# Designing a minibinder against a Nudix hydrolase domain

The target is a Nudix hydrolase domain-containing protein from Actinomycetes.

Target sequence: MAVPEFVRNMRAQLEPGHLLWLPGVNAVVGDRRGRVLLQQRHAGGIWSVPAGIIEPGEEPRETVRRELWEEAAIEVDIERLTSITVSPVHCYENGDSAQYLELTFRCHHRAGAAEVHDDESYAIDWFERDHLPPLRPAVRRRVGHAFDSFDGDVLFAGMPELP

Starting binder sequence: SKVREINQALVQQMLDAGISEDSINAFMEFFYKKDKGASDDELYSKLKKLMDPADAAAYLEKVKAAR

Predicted structure:
């Protein structure tokens, strides 16, 4: 995933390794057959849903549309917000550190062949929900929730109930 | 293939154990794109940094048997 200019600018002014807190989106894109679109960034590596950093001035649904076009050359109808979660802290090989507020949207494929469209993806493909590749448990739960929940049922990471 | 299935199971095991995505991806890139002549010792050395050495050894025996 390309590092946005605003992130590069912040990194240039902060101590190496400073934790950045960033907003991001995930897109759970389904087709007419109920398959889910997944993206693999490394040969043999992990599959996940398309995702991207929300840039300054951008509404989250704009980010979803922009990222899906940039990464997969597709257009979608965005149905609803399905989860709001906090990611684990990501520590990158270059020493950069970030943690994300993640907004997940259920989307429906409208047009385009869903193919690698940028130089950061190794593969993009559709998967049957009963034959998913290995997914991080939190991602698997978010994918399942995005397909199976109803309107207004937004998943939050585990919180104790308040009295 | 059997090797692909073994590697998918390893990736799921590492994900379930909370191993970082960067570490998993780096290992898999090494596995698939390593230069000819990289040894099972190199695979084991990298993998034992991520998981229990006995589990790493068991994985390598499965890969050897499937090749």
């Amino acid at each position: 995933m390309a590092v946005p200019e605003f992130v590069r600018n912040m990194r240039a002014q902060l101590e190496p390794g400073h934790l950045l807190w960033l907003p991001g989106v995930n897109a759970v894109v389904g087709d007419r057959r109920g398959r889910v679109l997944l993206q693999q960034r490394h040969a043999g590596g992990i599959w996940s849903v398309p995702a991207g950093i929300i840039e300054p001035g951008e509404e989250p649904r704009e980010t979803v549309r922009r990222e899906l076009w940039e990464e997969a050359a597709i257009e979608v109808d965005i149905e609803r917000l399905t989860s709001i979660t906090v990611s684990p802290v990501h520590c990158y090989e270059n020493g950069d550190s970030a943690q994300y507020l993640e907004l997940t949207f259920r989307c429906h494929h409208r047009a385009g062949a869903a193919e690698v469209h940028d130089d950061e993806s190794y593969a993009i493909d559709w998967f049957e929900r009963d034959h998913l590749p290995p997914l991080r448990p939190a991602v698997r739960r978010r994918v399942g929730h995005a397909f199976d929940s109803f309107d207004g049922d937004v998943l939050f990471a585990g919180m104790p109930e308040l009295p | 293939s059997k090797v692909r299935e073994i590697n998918q199971a390893l990736v799921q095991q590492m994900l379930d154990a909370g191993i970082s995505e960067d570490s998993i991806n780096a290992f898999m890139e090494f596995f698939y794109k390593k230069d000819k002549g990289a040894s099972d010792d190199e695979l084991y050395s990298k993998l034992k940094k991520l998981m229990d050495p006995a589990d790493a050894a068991a994985y390598l025996e499965k890969v050897k048997a499937a090749r």

All structures and binding outcomes here are computed predictions, and none has been measured.

## Trial 1

What happens when the binder takes Q8→F in helix 1 and E21→S in helix 2?

The pair is predicted to stabilize the complex, and both changes enter the working design. Q8 rests against the target's P134, while F8 also reaches P133, and aromatic rings generally pack well on proline. E21 lies against the target's I46 and forms a salt bridge with R136, whereas the short S21 only grazes them. The broader proline contact may outweigh the lost bridge, but neither change is tested alone.

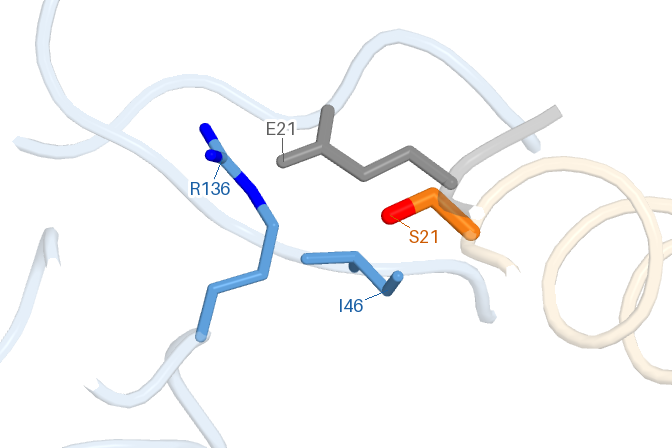
E21→S beside the target's I46 and R136, with the old side chain gray, the new one orange and target residues blue. Only one of the repeated predictions is pictured each time, with dashes for its possible hydrogen bonds; the discussion ignores those that don't recur across predictions.

## Trial 2

How does the design respond to V11→R in helix 1 with K33→R in helix 2?

Predicted affinity is much lower, and both changes are dropped. Beforehand, V11 sits against the target's P134 and K33 against its A43. The variant cannot be placed reliably on the target, so its contacts are unknown. A long, charged arginine may fit poorly where a compact valine meets proline, though either change could be responsible.

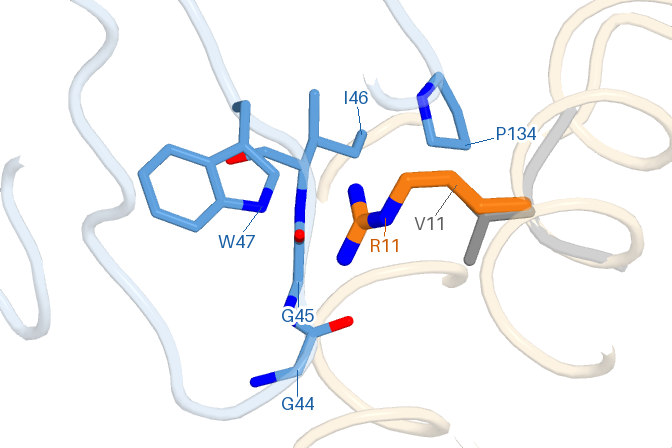
V11→R near the target's G44, G45, I46, W47 and P134, with the variant laid onto the earlier pose.

## Trial 3

What does F27→L, in helix 2, do by itself?

The modelled interface deteriorates sharply, so F27 stays. This phenylalanine makes no consistent contact with the target, and the leucine variant has no dependable binding pose. The contacts do not explain the loss.

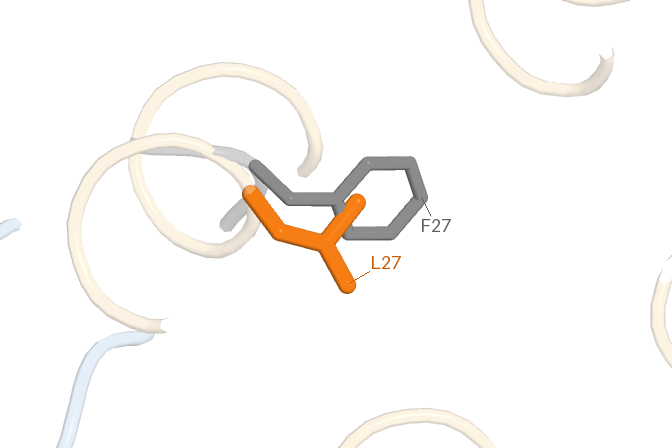
F27→L with the variant laid onto the earlier pose and no target residue close enough to draw.

## Trial 4

How do R4→M in helix 1 and K33→V in helix 2 fare together?

Their predicted effect is negative, and neither is kept. R4 brushes the target's F127 and K33 leans on its A43, but neither replacement holds a lasting contact. Both changes remove a positive charge and shorten a side chain, so lost reach or altered charge could account for the result.

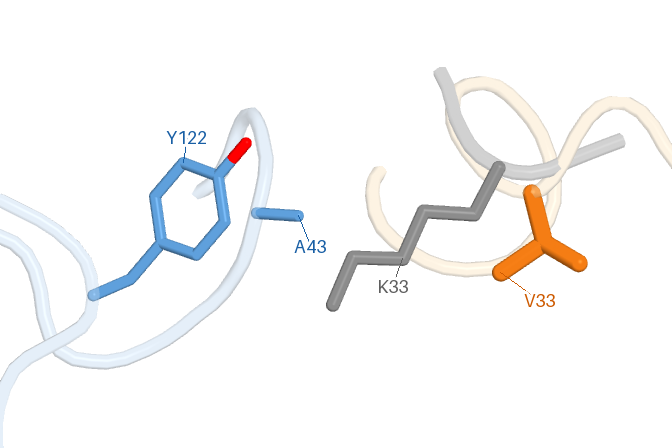
K33→V near the target's A43 and Y122.

## Trial 5

Does adding a hydroxyl to the binder's helix 1, through F8→Y, make a difference?

Predicted affinity is essentially unchanged, and the working design retains F8. Both rings lie against the target's P133 and P134. The hydroxyl appears to be tolerated without adding anything useful.

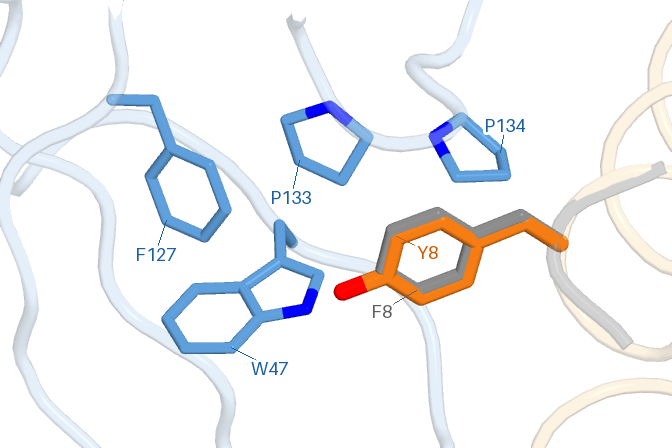
F8→Y beside the target's W47, F127, P133 and P134.

## Trial 6

What follows from L15→M, further along helix 1?

The modelled interface improves, and M15 joins the working design. L15 touches the target's P134, L135 and R136. Methionine keeps all of these and also reaches I46, probably because its unbranched, flexible chain can span the two target loops.

Elsewhere, the backbone of the binder's I19 gains a hydrogen bond to the target's R136, while the binder's Q12 loses one to the target's R140. The benefit belongs to this single change, but may come partly through such adjustments.

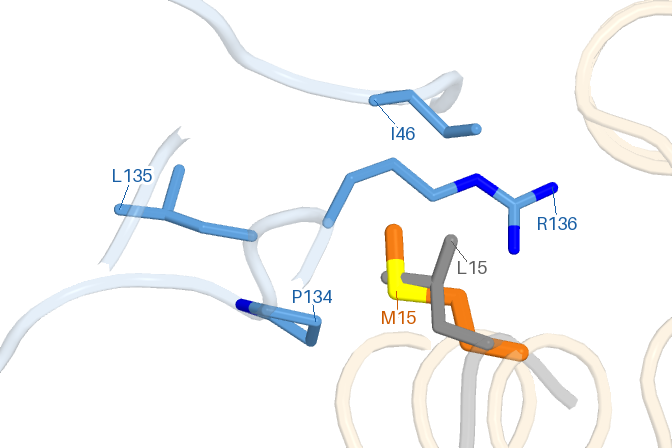
L15→M among the target's I46, P134, L135 and R136.

## Trial 7

What if V11→A and Q12→M in helix 1 are combined with S21→D in helix 2?

The set is predicted to destabilize the complex severely and is discarded. In the working design, V11 and Q12 both contact the target's P134, and S21 now donates or accepts a hydrogen bond with its R136. No trustworthy pose emerges for the variant. Alanine offers the proline less surface, while aspartate could in principle pair with the arginine, but the three effects cannot be separated.

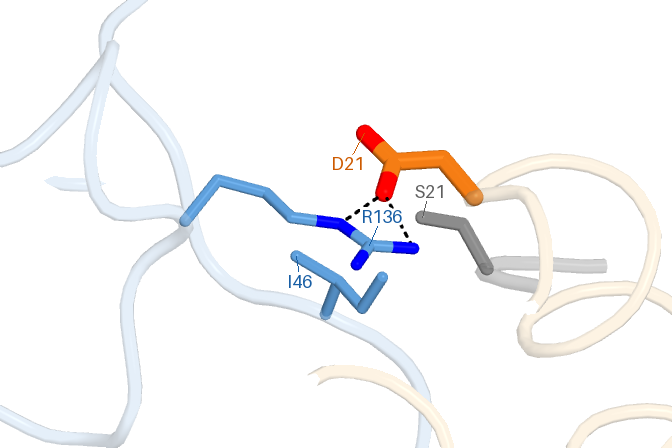
S21→D beside the target's I46 and R136.

## Trial 8

Where do F8→D in helix 1 and M28→L in helix 2 take the design?

Predicted affinity falls a long way, so F8 and M28 remain. F8 covers the target's P133 and P134, and M28 lies over its G44 and G45. The variant's placement is too uncertain to show new contacts. A negative charge may be unwelcome against the prolines, or branched leucine may fit the exposed glycine backbone less well than methionine does.

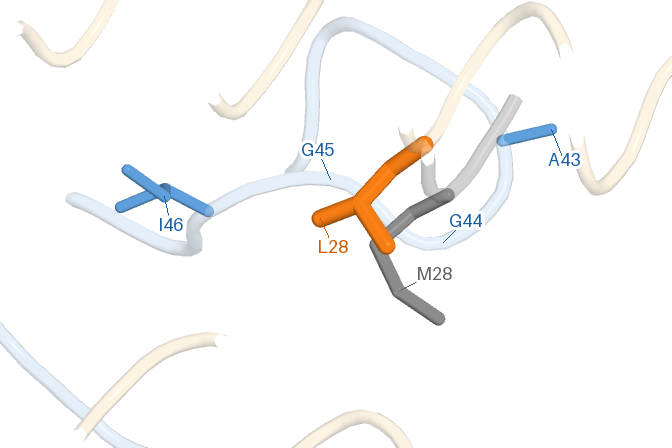
M28→L beside the target's A43, G44, G45 and I46.

## Trial 9

What is the effect of Q12→K in helix 1 alongside E29→D in helix 2?

The predicted effect is strongly negative, and the working design stays as it is. K12 touches the target's P134 just as Q12 does. At position 29, a hydrogen bond between the binder's backbone and that of the target's A43 gives way to packing against H42.

Aspartate has the same backbone groups as glutamate, so losing this bond suggests a shift in how the helix sits. Lysine's added charge may also contribute.

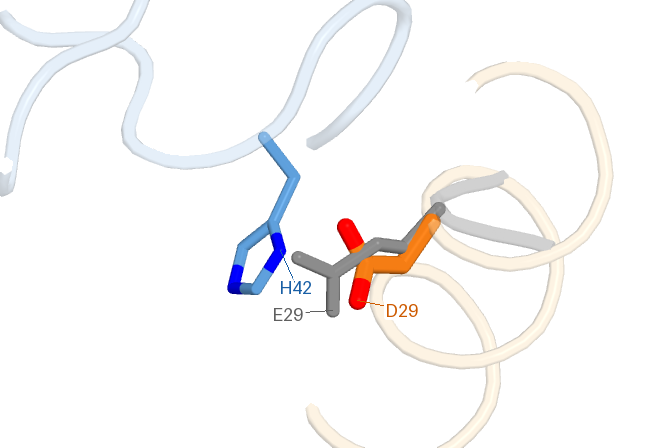
E29→D beside the target's H42, with the old binder laid onto the new pose.

## Trial 10

And how does E29→M behave, with no other change?

It is predicted to destabilize the complex, and E29 is retained. Like aspartate, methionine settles against the target's H42 and loses the backbone hydrogen bond to A43. Since one replacement keeps the charge and the other removes it, the common problem may be the positioning of the binder's backbone against this loop.

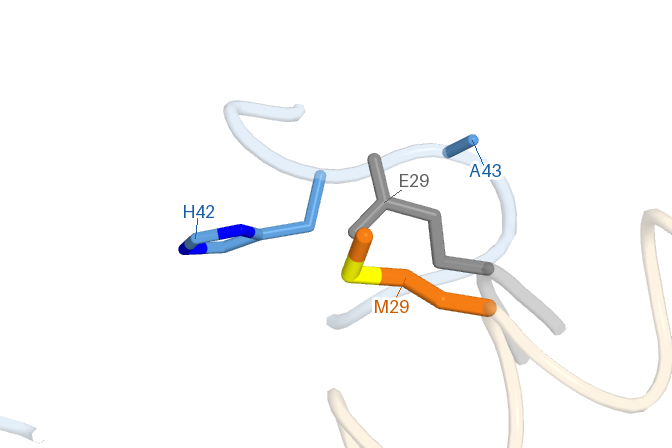
E29→M beside the target's H42 and A43.

## Trial 11

What comes of D22→L, near the start of helix 2?

The modelled interface deteriorates, and the change is set aside. D22 sits close to the target's E93, another negative charge. Leucine removes that pairing and packs against E93, which might look helpful, so the contacts alone do not explain the outcome. One possibility is that a charged neighbour makes a poor setting for a hydrophobic side chain.

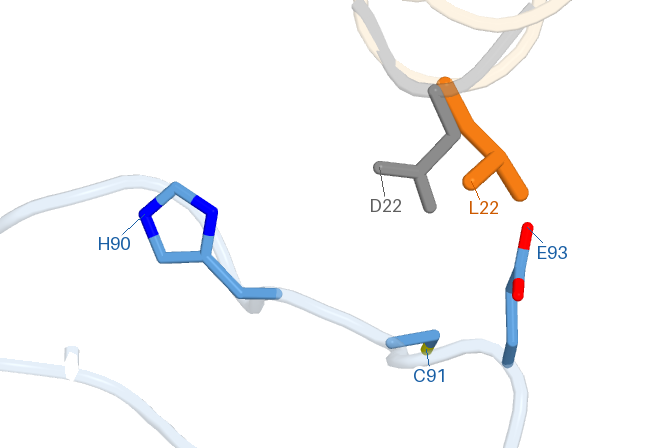
D22→L near the target's H90, C91 and E93.

## Trial 12

How does the complex respond to F8→N in helix 1, with S21→A and E29→D in helix 2?

Predicted affinity is far lower, and none of the three is adopted. Where F8 covers the target's P133 and P134, N8 only skims P134. A21 touches the target's R136 but lacks serine's hydrogen-bonding hydroxyl, and the binder's I19 also loses its backbone bond to that arginine.

D29 packs against and hydrogen-bonds to the target's H42, while the backbone bond to A43 disappears again. With several contacts weakening together, no single change can be blamed.

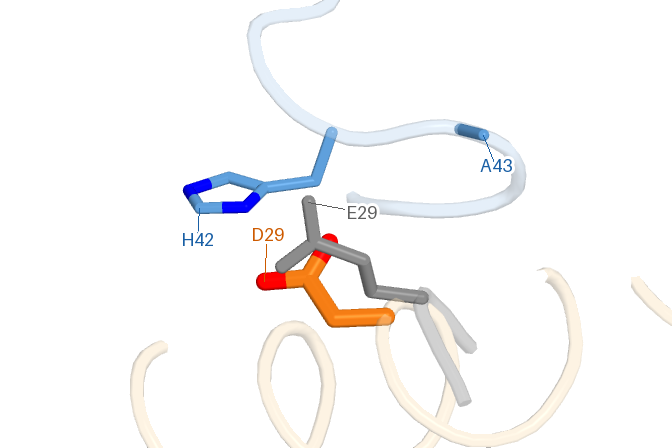
E29→D beside the target's H42 and A43.

## Trial 13

What happens with F27→L and D35→N in helix 2, plus K62→E in helix 4?

The modelled interface improves greatly, and all three changes pass into the working design. None of these positions holds a consistent target contact, before or after. The gains appear in the binder's helix 1, where R4 forms a salt bridge with the target's D125, and N7 packs against the target's G44 and hydrogen-bonds to its backbone.

The changes may act indirectly, through the binder's internal packing or charge distribution. F27→L alone is strongly unfavorable in trial 3, but here it has two companions and M15 is present. Its effect may depend on that context, and the credit goes only to the set.

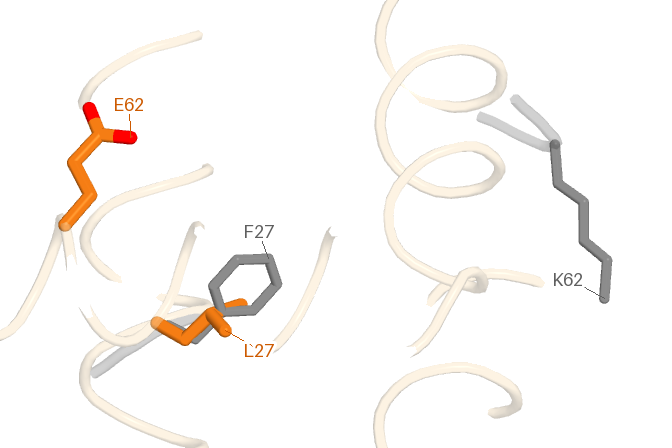
F27→L and K62→E, with no target residue close enough to draw.

## Trial 14

What does F8→N do alone in this working design?

The predicted effect is about neutral, and F8 stays. Phenylalanine now touches the target's F127 as well as P133 and P134, while asparagine keeps only the prolines. Elsewhere, the binder's R4 gains packing against the target's W47, and its R67 forms a salt bridge with the target's E93. The binder's M15 loses the target's I46, and its I19 loses the backbone bond to R136.

These gains and losses may cancel. An aromatic ring at position 8 is evidently not essential in this design, which cautions against blaming N8 for trial 12.

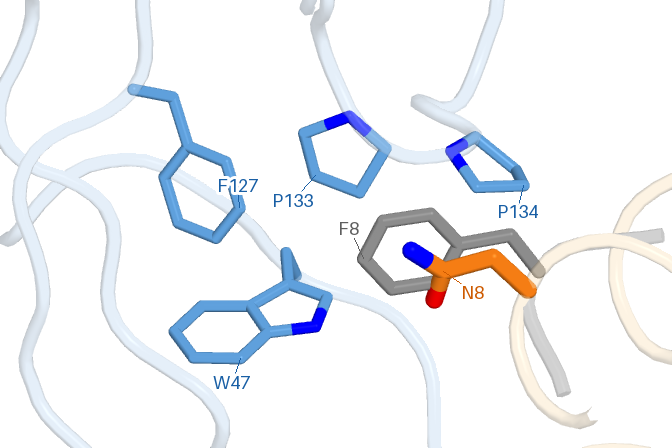
F8→N beside the target's W47, F127, P133 and P134.

## Trial 15

What results from shortening an acidic side chain in helix 1 with E5→D?

The change is predicted to destabilize the complex heavily and is not kept. E5 has no regular partner on the target, and the variant yields no reliable pose, so contacts offer no explanation. Aspartate favors helices less than glutamate does and might unsettle the segment carrying the binder's R4, N7 and F8.

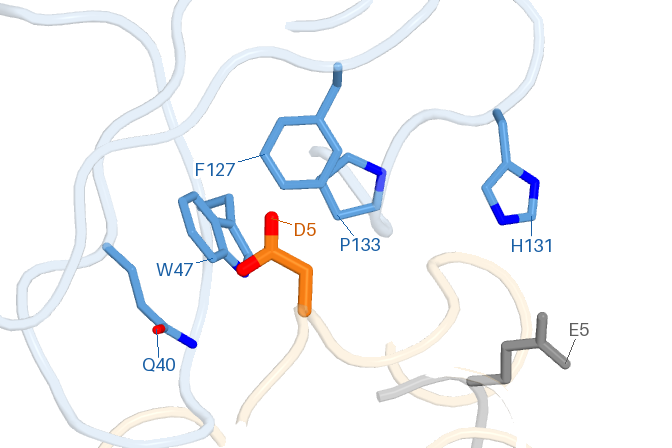
E5→D near the target's Q40, W47, F127, H131 and P133, with the variant laid onto the earlier pose.

## Trial 16

How does E5→D fare when joined by S45→A in the binder's helix 3?

Predicted affinity is again much lower than the working design's, and both changes are dropped. Neither original residue steadily touches the target, and the variant's position is uncertain. E5→D is enough for a large loss by itself, so this says little about S45→A except that it provides no rescue.

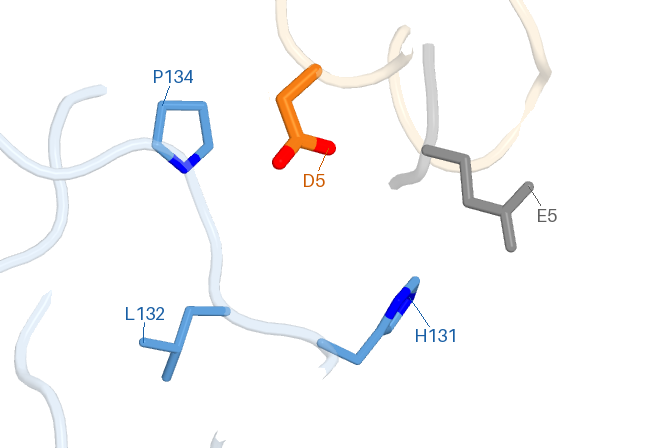
E5→D near the target's H131, L132 and P134, with the variant laid onto the earlier pose.

## Trial 17

What do S23→A and F30→Y, both in helix 2, do together?

The predicted effect is markedly negative, so the working design keeps S23 and F30. Neither has a persistent target contact, and the variant finds no convincing pose. Moving hydroxyl groups around could disturb the binder's own structure, but the contacts leave the cause open.

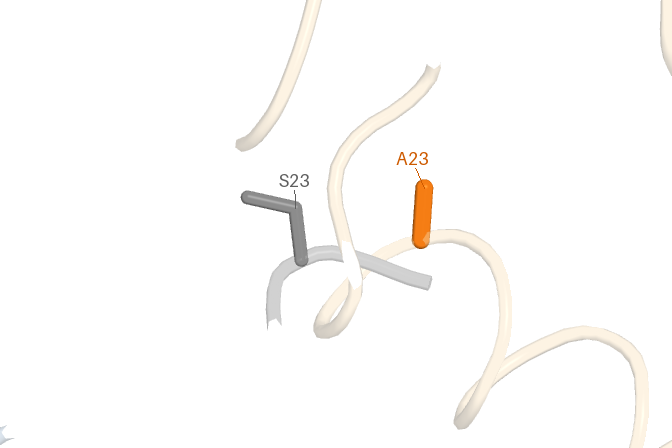
S23→A with the variant laid onto the earlier pose and no target residue close enough to draw.

## The best design and what the target wants

The best design comes from trial 13 and carries Q8→F, L15→M, E21→S, F27→L, D35→N and K62→E. Its predicted affinity is far higher than that of the starting binder, and its interface is modelled with confidence.

Final binder sequence: SKVREINFALVQQMMDAGISSDSINALMEFFYKKNKGASDDELYSKLKKLMDPADAAAYLEEVKAAR

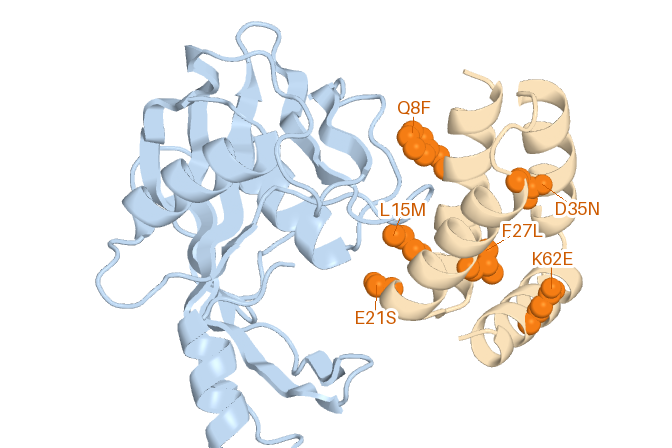
The whole final complex, with the target pale blue, the binder pale orange and side chains that differ from the start as orange spheres.

The predictions favor a binder whose first two helices engage two target loops, H42 to I46 and P133 to R136. In helix 1, F8, V11, Q12 and M15 gather around the target's P134. Flexible, hydrophobic methionine is preferred to leucine at position 15, where it also reaches the target's I46. Position 8 accepts phenylalanine, tyrosine or asparagine in the designs where each is tested alone. The binder's R4 supplies a positive charge for the target's D125, and its N7 an amide for the backbone of G44.

In helix 2, the favored design uses a small, polar S21 to hydrogen-bond to the target's R136, alongside the backbone of the preceding I19. The binder's I24, M28 and Y32 lay nonpolar surface along the target's A43 to I46, while its N25 bonds to the backbone of I46. Glutamate is preferred at position 29, where the binder's backbone bonds to the target's A43.

The predictions argue against aspartate at binder position 5, leucine at 22 and methionine at 29. Aspartate at 8 or 29, leucine at 28 and the replacements tried at 11 and 12 also warrant caution, though they appear only in combinations. Positions away from the target should not be assumed free to vary, since changes there produce both large predicted losses and the largest predicted gain.